# Tuning a minibinder against a TfoX N-terminal domain

The target is a TfoX N-terminal domain-containing protein from Bacteroidota.

Target sequence: MAYDEELAQRIREYLVEFPELDIVEKKMFRGLTFLVNEKMCIGASGNELMIRFAPLLHEKLCEQNGFRPMIAEGKEYKGYGYINPDYIKTNKQLTNWLDIALQFNKEITSQKKR

Starting minibinder: MSEADFDEAHRTLFEMAVAAEAYDAEGYEANGRKLLRLAEKADNPDVRSRMRRVHRRYFPPVREAVERGDDDAPSRHLAFAEEFRAALEEESQ

Nothing here is measured in a lab: the structures come from a prediction model, and each effect is judged by how that model rates the interface.

## The end of helix 1 and its loop

The first variant is V18I/E21S, and its predicted effect is positive. The model cannot place the starting binder reliably, but now I18 rests against target M40, M70, Y77 and Y80, while the backbone of S21 hydrogen-bonds to target R52. Helix 1 thus has a hydrophobic footing with a polar anchor beside it. Either change could be responsible, and both go into the working design.

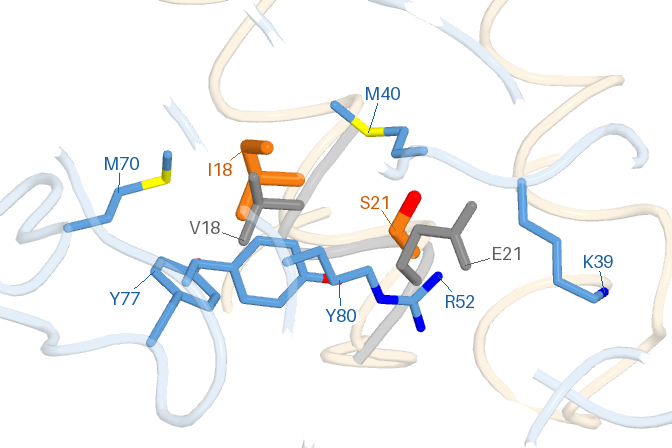
V18I/E21S near target M40, R52, M70, Y77 and Y80, with old side chains in gray, new ones in orange and target residues in blue. Throughout, dashed lines are the polar contacts of just the one model drawn; the text follows the consensus of the predictions, so the two can differ.

R11Y/S21E/D24L has a strongly negative predicted effect, leaving no dependable binding arrangement. In the working design, binder D24 makes a salt bridge with target K75 and a hydrogen bond to target Y77, and leucine can supply neither. That is one plausible cause, but glutamate also returns to position 21, and binder R11, which touches target F29, is replaced.

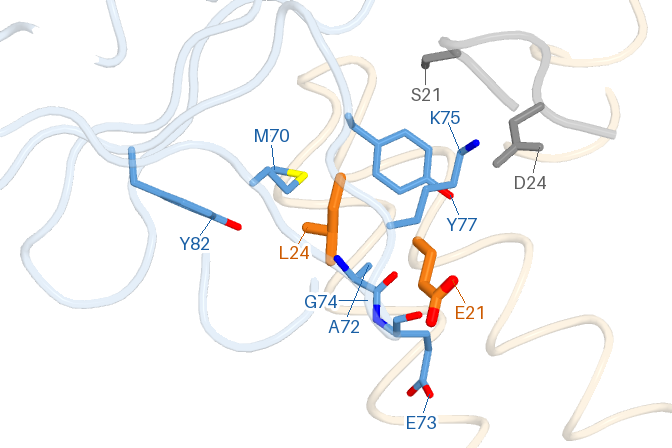
S21E/D24L overlaid on the working design's pose, near target E73, K75 and Y77.

## Around target F29 and Y77

With N31L/R85E, the predicted effect is positive. On binder helix 4, R85 only grazes target K27, whereas E85 lies against target F29 and hydrogen-bonds to its backbone. An acid probably suits this lysine- and arginine-bearing stretch better than another positive charge. Binder H10 and L13 also gain contacts with target R30 and F29, respectively, while position 31 stays peripheral. Both changes are kept.

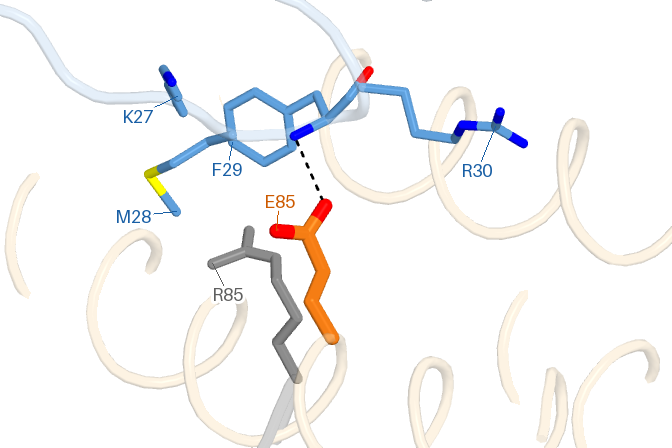
R85E beside target K27, M28, F29 and R30.

F14N/A17Y comes out about neutral. Binder F14 touches target F29, M40, M50 and M70; asparagine retains only F29 but adds a hydrogen bond to target Y82. One helical turn away, the larger Y17 extends to target M28, which may make up for the lost packing. The working design stays as it is.

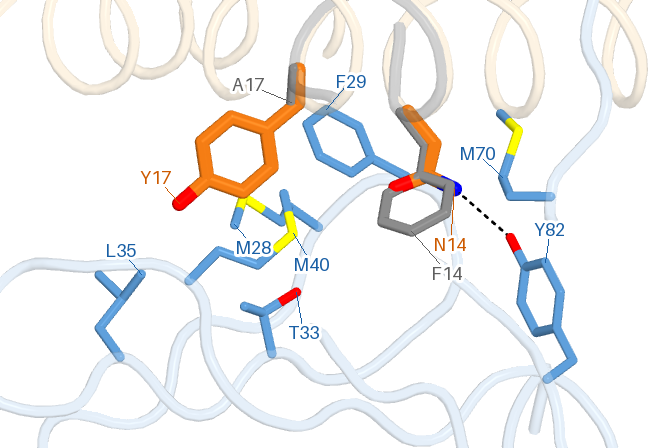
F14N/A17Y among target M28, F29, M40, M70 and Y82.

For F14V/A19G/L31D, the predicted effect is strongly negative, and the model no longer settles on a placement. Valine has much less reach toward the target's methionines than phenylalanine, and glycine removes the methyl group that binder A19 sets against target Y77. Both are also poorer helix formers, so helix 1 itself may suffer, though L31D could contribute too.

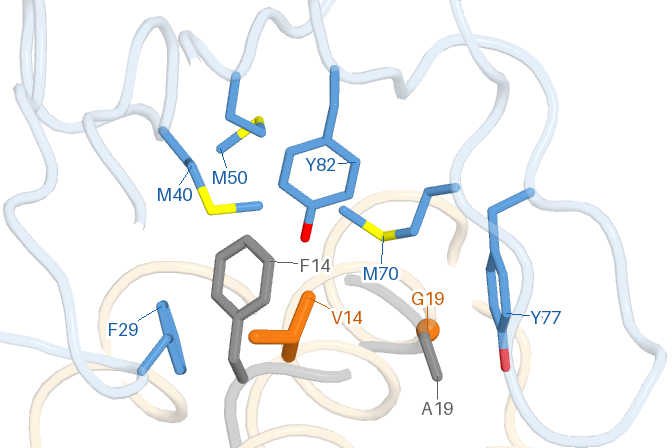
F14V/A19G with target F29, M40, M50, M70 and Y77.

I18V/A22V/L36E gives a positive predicted effect and becomes the working design. Binder V18 touches the same target residues as isoleucine (M70, Y77 and Y80), which suggests that E21S matters more in the first variant. V22 offers target Y77 more hydrophobic surface than alanine, and binder S21 gains a hydrogen bond to target Y80. A snugger fit at this end of the helix may explain the gain, since position 36 has no lasting contact with the target.

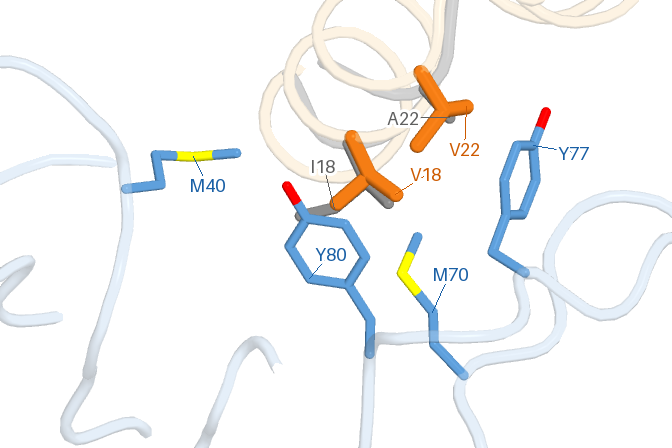
I18V/A22V facing target M40, M70, Y77 and Y80.

The predicted effect of F14L/A19Y is strongly negative. Binder L14 keeps target M50 but loses F29 and M70, while Y19 reaches target A72 as well as Y77. The whole binder shifts, drawing its L13 and A17 away from target F29. A bulky ring in place of alanine may wedge the helix out of position, or leucine may fill the space at 14 poorly.

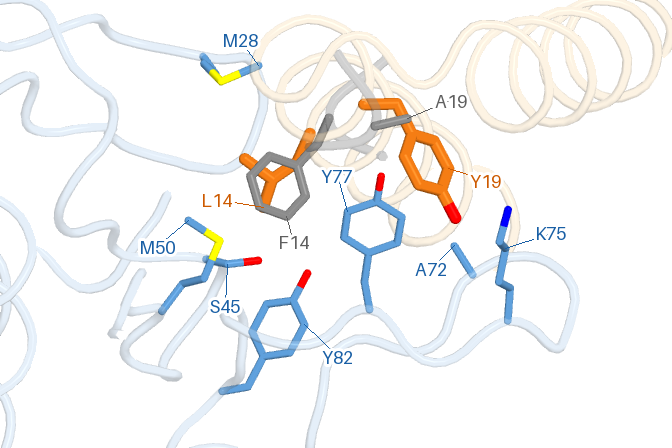
F14L/A19Y near target M50, A72 and Y77.

## Where helices 1 and 4 meet the target loop

L78V/E82A/E85R is strongly negative in the prediction, with no reliable complex. All three changes affect contacts on helix 4. Binder L78 nestles against target M28, F29 and L35, E82 pairs with target K26, and E85 bonds to the backbone of target F29. Shortening the leucine and removing both acids probably loosens this whole side.

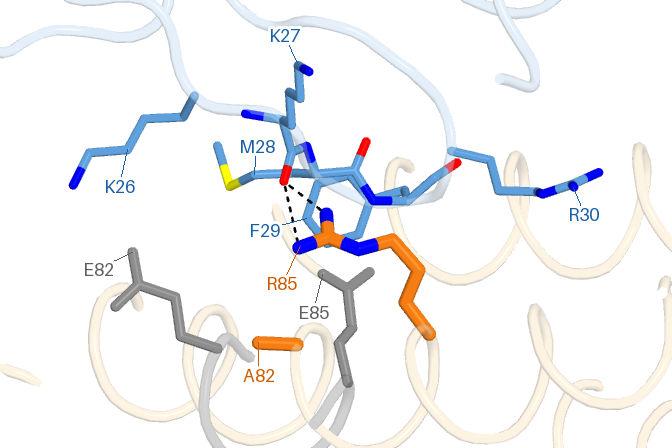
E82A/E85R alongside target K26, M28, F29 and R30.

D7R/H10Y/F14M has a negative predicted effect. Binder Y10 and M14 keep the partners of the residues they replace, but R7 loses the salt bridge that aspartate makes with target R30. Reversing a charge next to an arginine is the most obvious suspect, although this variant does not isolate it.

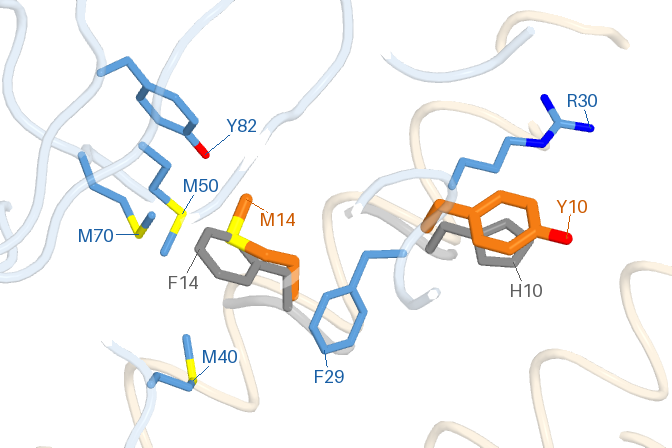
H10Y/F14M with target F29, R30, M50, M70 and Y82.

For F14Y/E85I, the predicted effect is also negative. Tyrosine preserves the packing at binder position 14 and adds target M40. Isoleucine still touches target F29, but its side chain cannot hydrogen-bond to the backbone there, suggesting that packing alone is not enough at 85. The bond from binder S21 to target Y80 disappears as well.

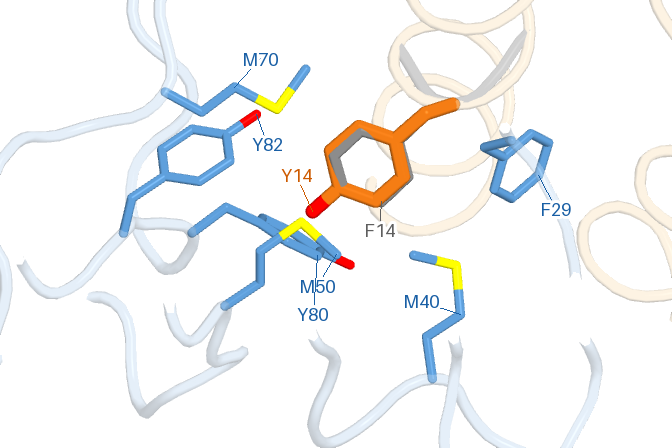
F14Y surrounded by target F29, M40, M50 and M70.

L13A/A19E/G27M produces a large negative predicted effect, and the binder's position becomes uncertain. Alanine trims a side chain that covers target F29, glutamate puts a charge where a methyl meets target Y77, and methionine adds bulk near the same ring. Any of these could disrupt the fit.

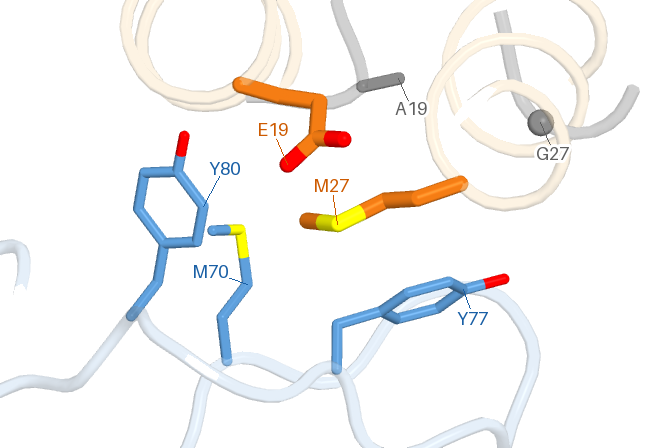
A19E/G27M near target M70, Y77 and Y80.

The double change L13W/E85W is strongly negative in the model too. Both tryptophans touch target M28, but the backbone hydrogen bond from position 85 is gone and the binder moves, pulling its F14 and A17 off target F29. The large rings seem to crowd the space around F29, and new polar contacts elsewhere do not compensate.

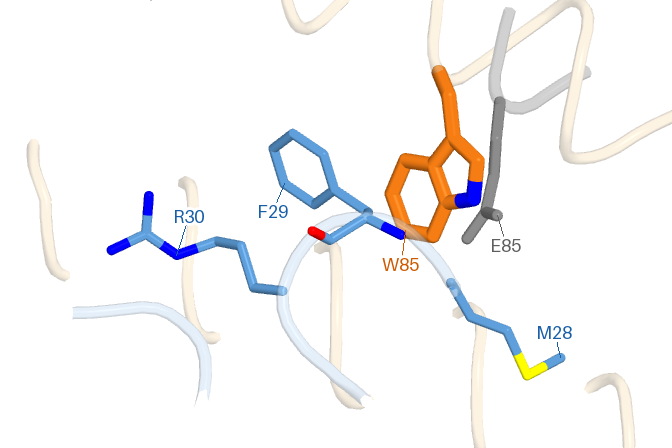
E85W next to target M28, F29 and R30.

With H10S/E82D, the predicted effect is negative. Binder S10 gains hydrogen bonds to the backbone of target M28, R30 and G31, and D82 keeps the salt bridge to target K26 while losing touch with M28. However, binder L13, F14 and A17 all lose target F29. The added hydrogen bonds appear to be worth less than the packing around that ring.

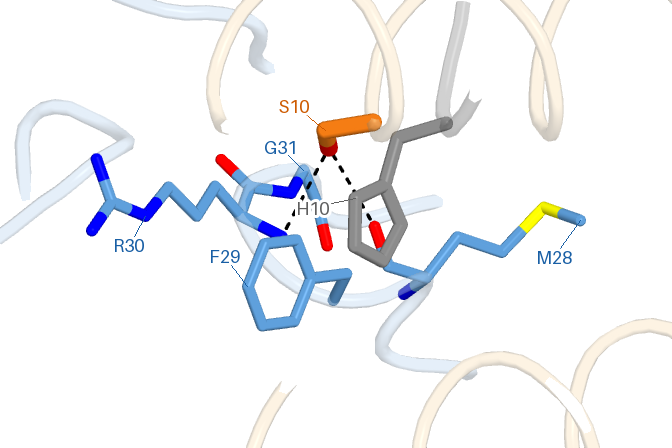
H10S beside target M28, F29, R30 and G31.

H10Y/V54I leaves the prediction essentially unchanged and is not kept. Tyrosine lies against target F29 and R30 as histidine does, so either ring seems acceptable. Binder position 54, on helix 3, makes no persistent target contact with either side chain.

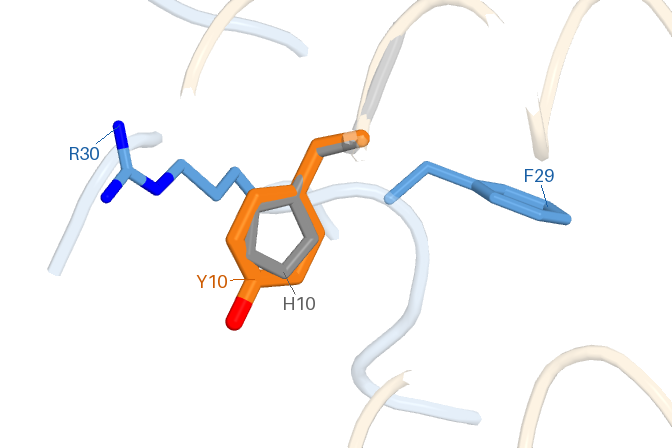
H10Y against target F29 and R30.

## Along the methionine and tyrosine patch

H10Y/S21A/V22A has a negative predicted effect. Since H10Y looks tolerated in the previous variant, the alanines are the likelier cause. Binder A21 lacks the hydroxyl to hydrogen-bond with target Y80, and A22 still meets target Y77 but has less surface to offer.

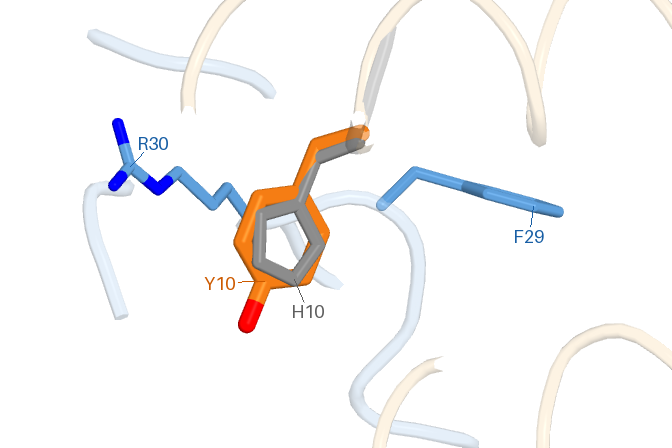
The H10Y change in this variant, with target F29 and R30.

For F14Y/A17V, the predicted effect is roughly neutral. Binder Y14 keeps the old contacts and adds target M40 and Y82, while V17 sits on target F29 and M40 as alanine does. Neither is adopted. The result points toward E85I as the problem in F14Y/E85I, unless valine is offsetting a cost of tyrosine here.

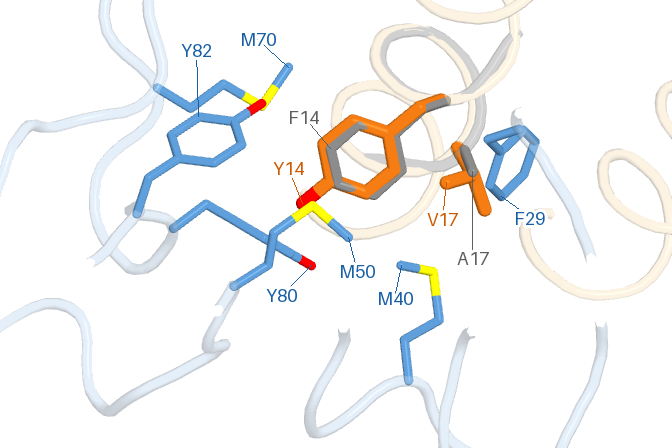
F14Y/A17V among target F29, M40, M50, M70 and Y82.

L31Y/L78G is strongly negative in the prediction, which yields no trustworthy placement. Glycine removes the binder side chain that spans target M28, F29 and L35, and may destabilize helix 4. Tyrosine at 31, near target E73, could also interfere, but both variants that shrink L78 fare very poorly.

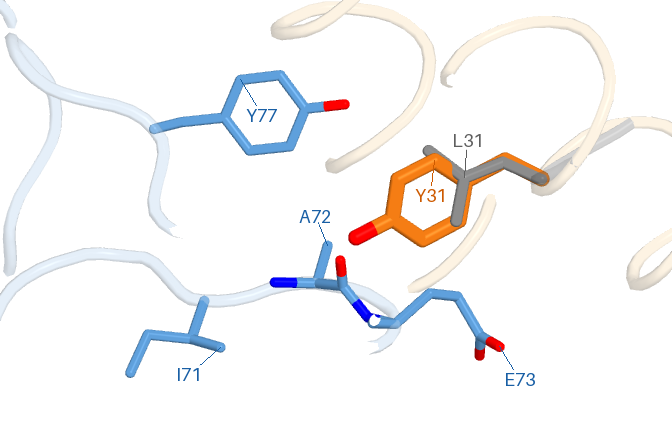
L31Y overlaid on the working design's pose, near target A72, E73 and Y77.

E15Y/Y23E/P74L brings a positive predicted effect, and all three changes enter the working design. Binder Y15 presents an aromatic ring to target M70 and A72, probably a better match for those nonpolar residues than glutamate. L74 reaches target M40, where proline makes no steady contact, and E23 stays clear of the target. The gain comes even though binder E82 loses its salt bridge with target K26, so that pair looks dispensable.

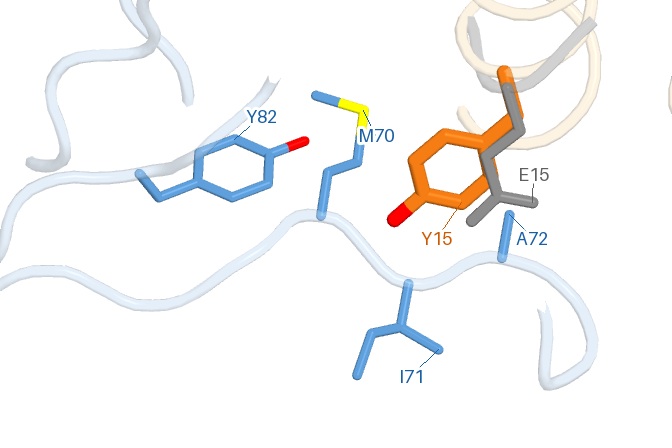
E15Y near target M70, I71, A72 and Y82.

The predicted effect of H10Y/S21E is negative. Binder Y10 keeps histidine's partners, and E21 looks well connected, with a salt bridge to target R52 and hydrogen bonds to target Y80 and the M40 backbone. These contacts do not explain the decline. Binder F14 does lose target M50, and partly burying a charge may cost more than the new bonds return.

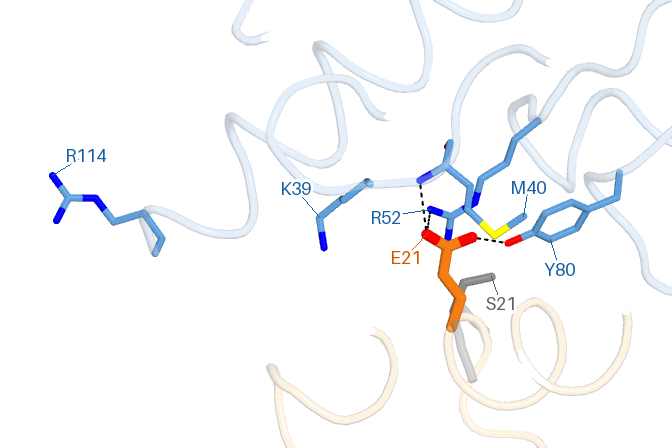
S21E with target K39, M40, R52 and Y80.

## What the target wants from a binder

The best design overall is the working design after E15Y/Y23E/P74L. It differs from the start by E15Y/E21S/A22V/Y23E/N31L/L36E/P74L/R85E, ranks far above it and has a confidently predicted interface.

Final minibinder: MSEADFDEAHRTLFYMAVAASVEDAEGYEALGRKLERLAEKADNPDVRSRMRRVHRRYFPPVREAVERGDDDALSRHLAFAEEFEAALEEESQ

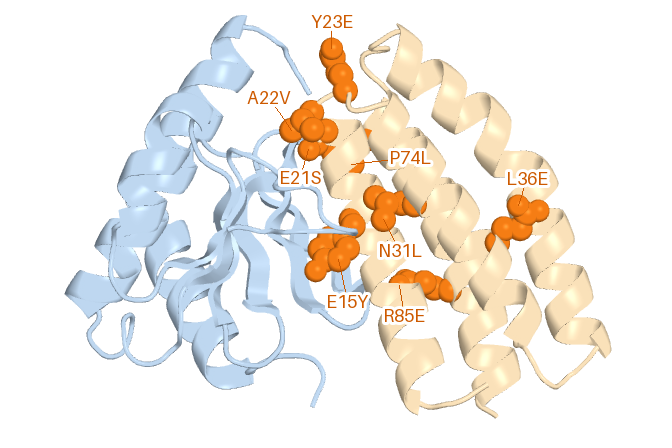
The final complex, with the target in pale blue, the binder in pale orange and side chains that differ from the start as orange spheres.

Because every variant combines changes, preferences at single positions are inferences. The predictions favor a binder that surrounds target F29 from two helices, using H10, L13, F14 and A17 on helix 1 and L78, A81 and E85 on helix 4. Leucine is favored at 13 and 78, and glutamate at 85, where it can accept a hydrogen bond from the target backbone. Position 10 takes histidine or tyrosine. Phenylalanine is a sound choice at 14, though tyrosine and asparagine each hold level when paired with a larger residue at 17.

Across target M40, M70, Y77 and Y80, the predictions favor closely fitted, mostly nonpolar binder residues: tyrosine at 15, valine or isoleucine at 18, alanine at 19, valine at 22 and leucine at 74. A small, polar serine suits position 21. Around the rim, binder D7, D24 and K34 meet opposite charges on target R30, K75 and E73, respectively.

The predictions disfavor variants that shrink L78, replace A19 or L13, put glutamate at 21, or give up the acids at 7, 24 or 85. They also favor keeping the packing around target F29 over trading it for extra hydrogen bonds.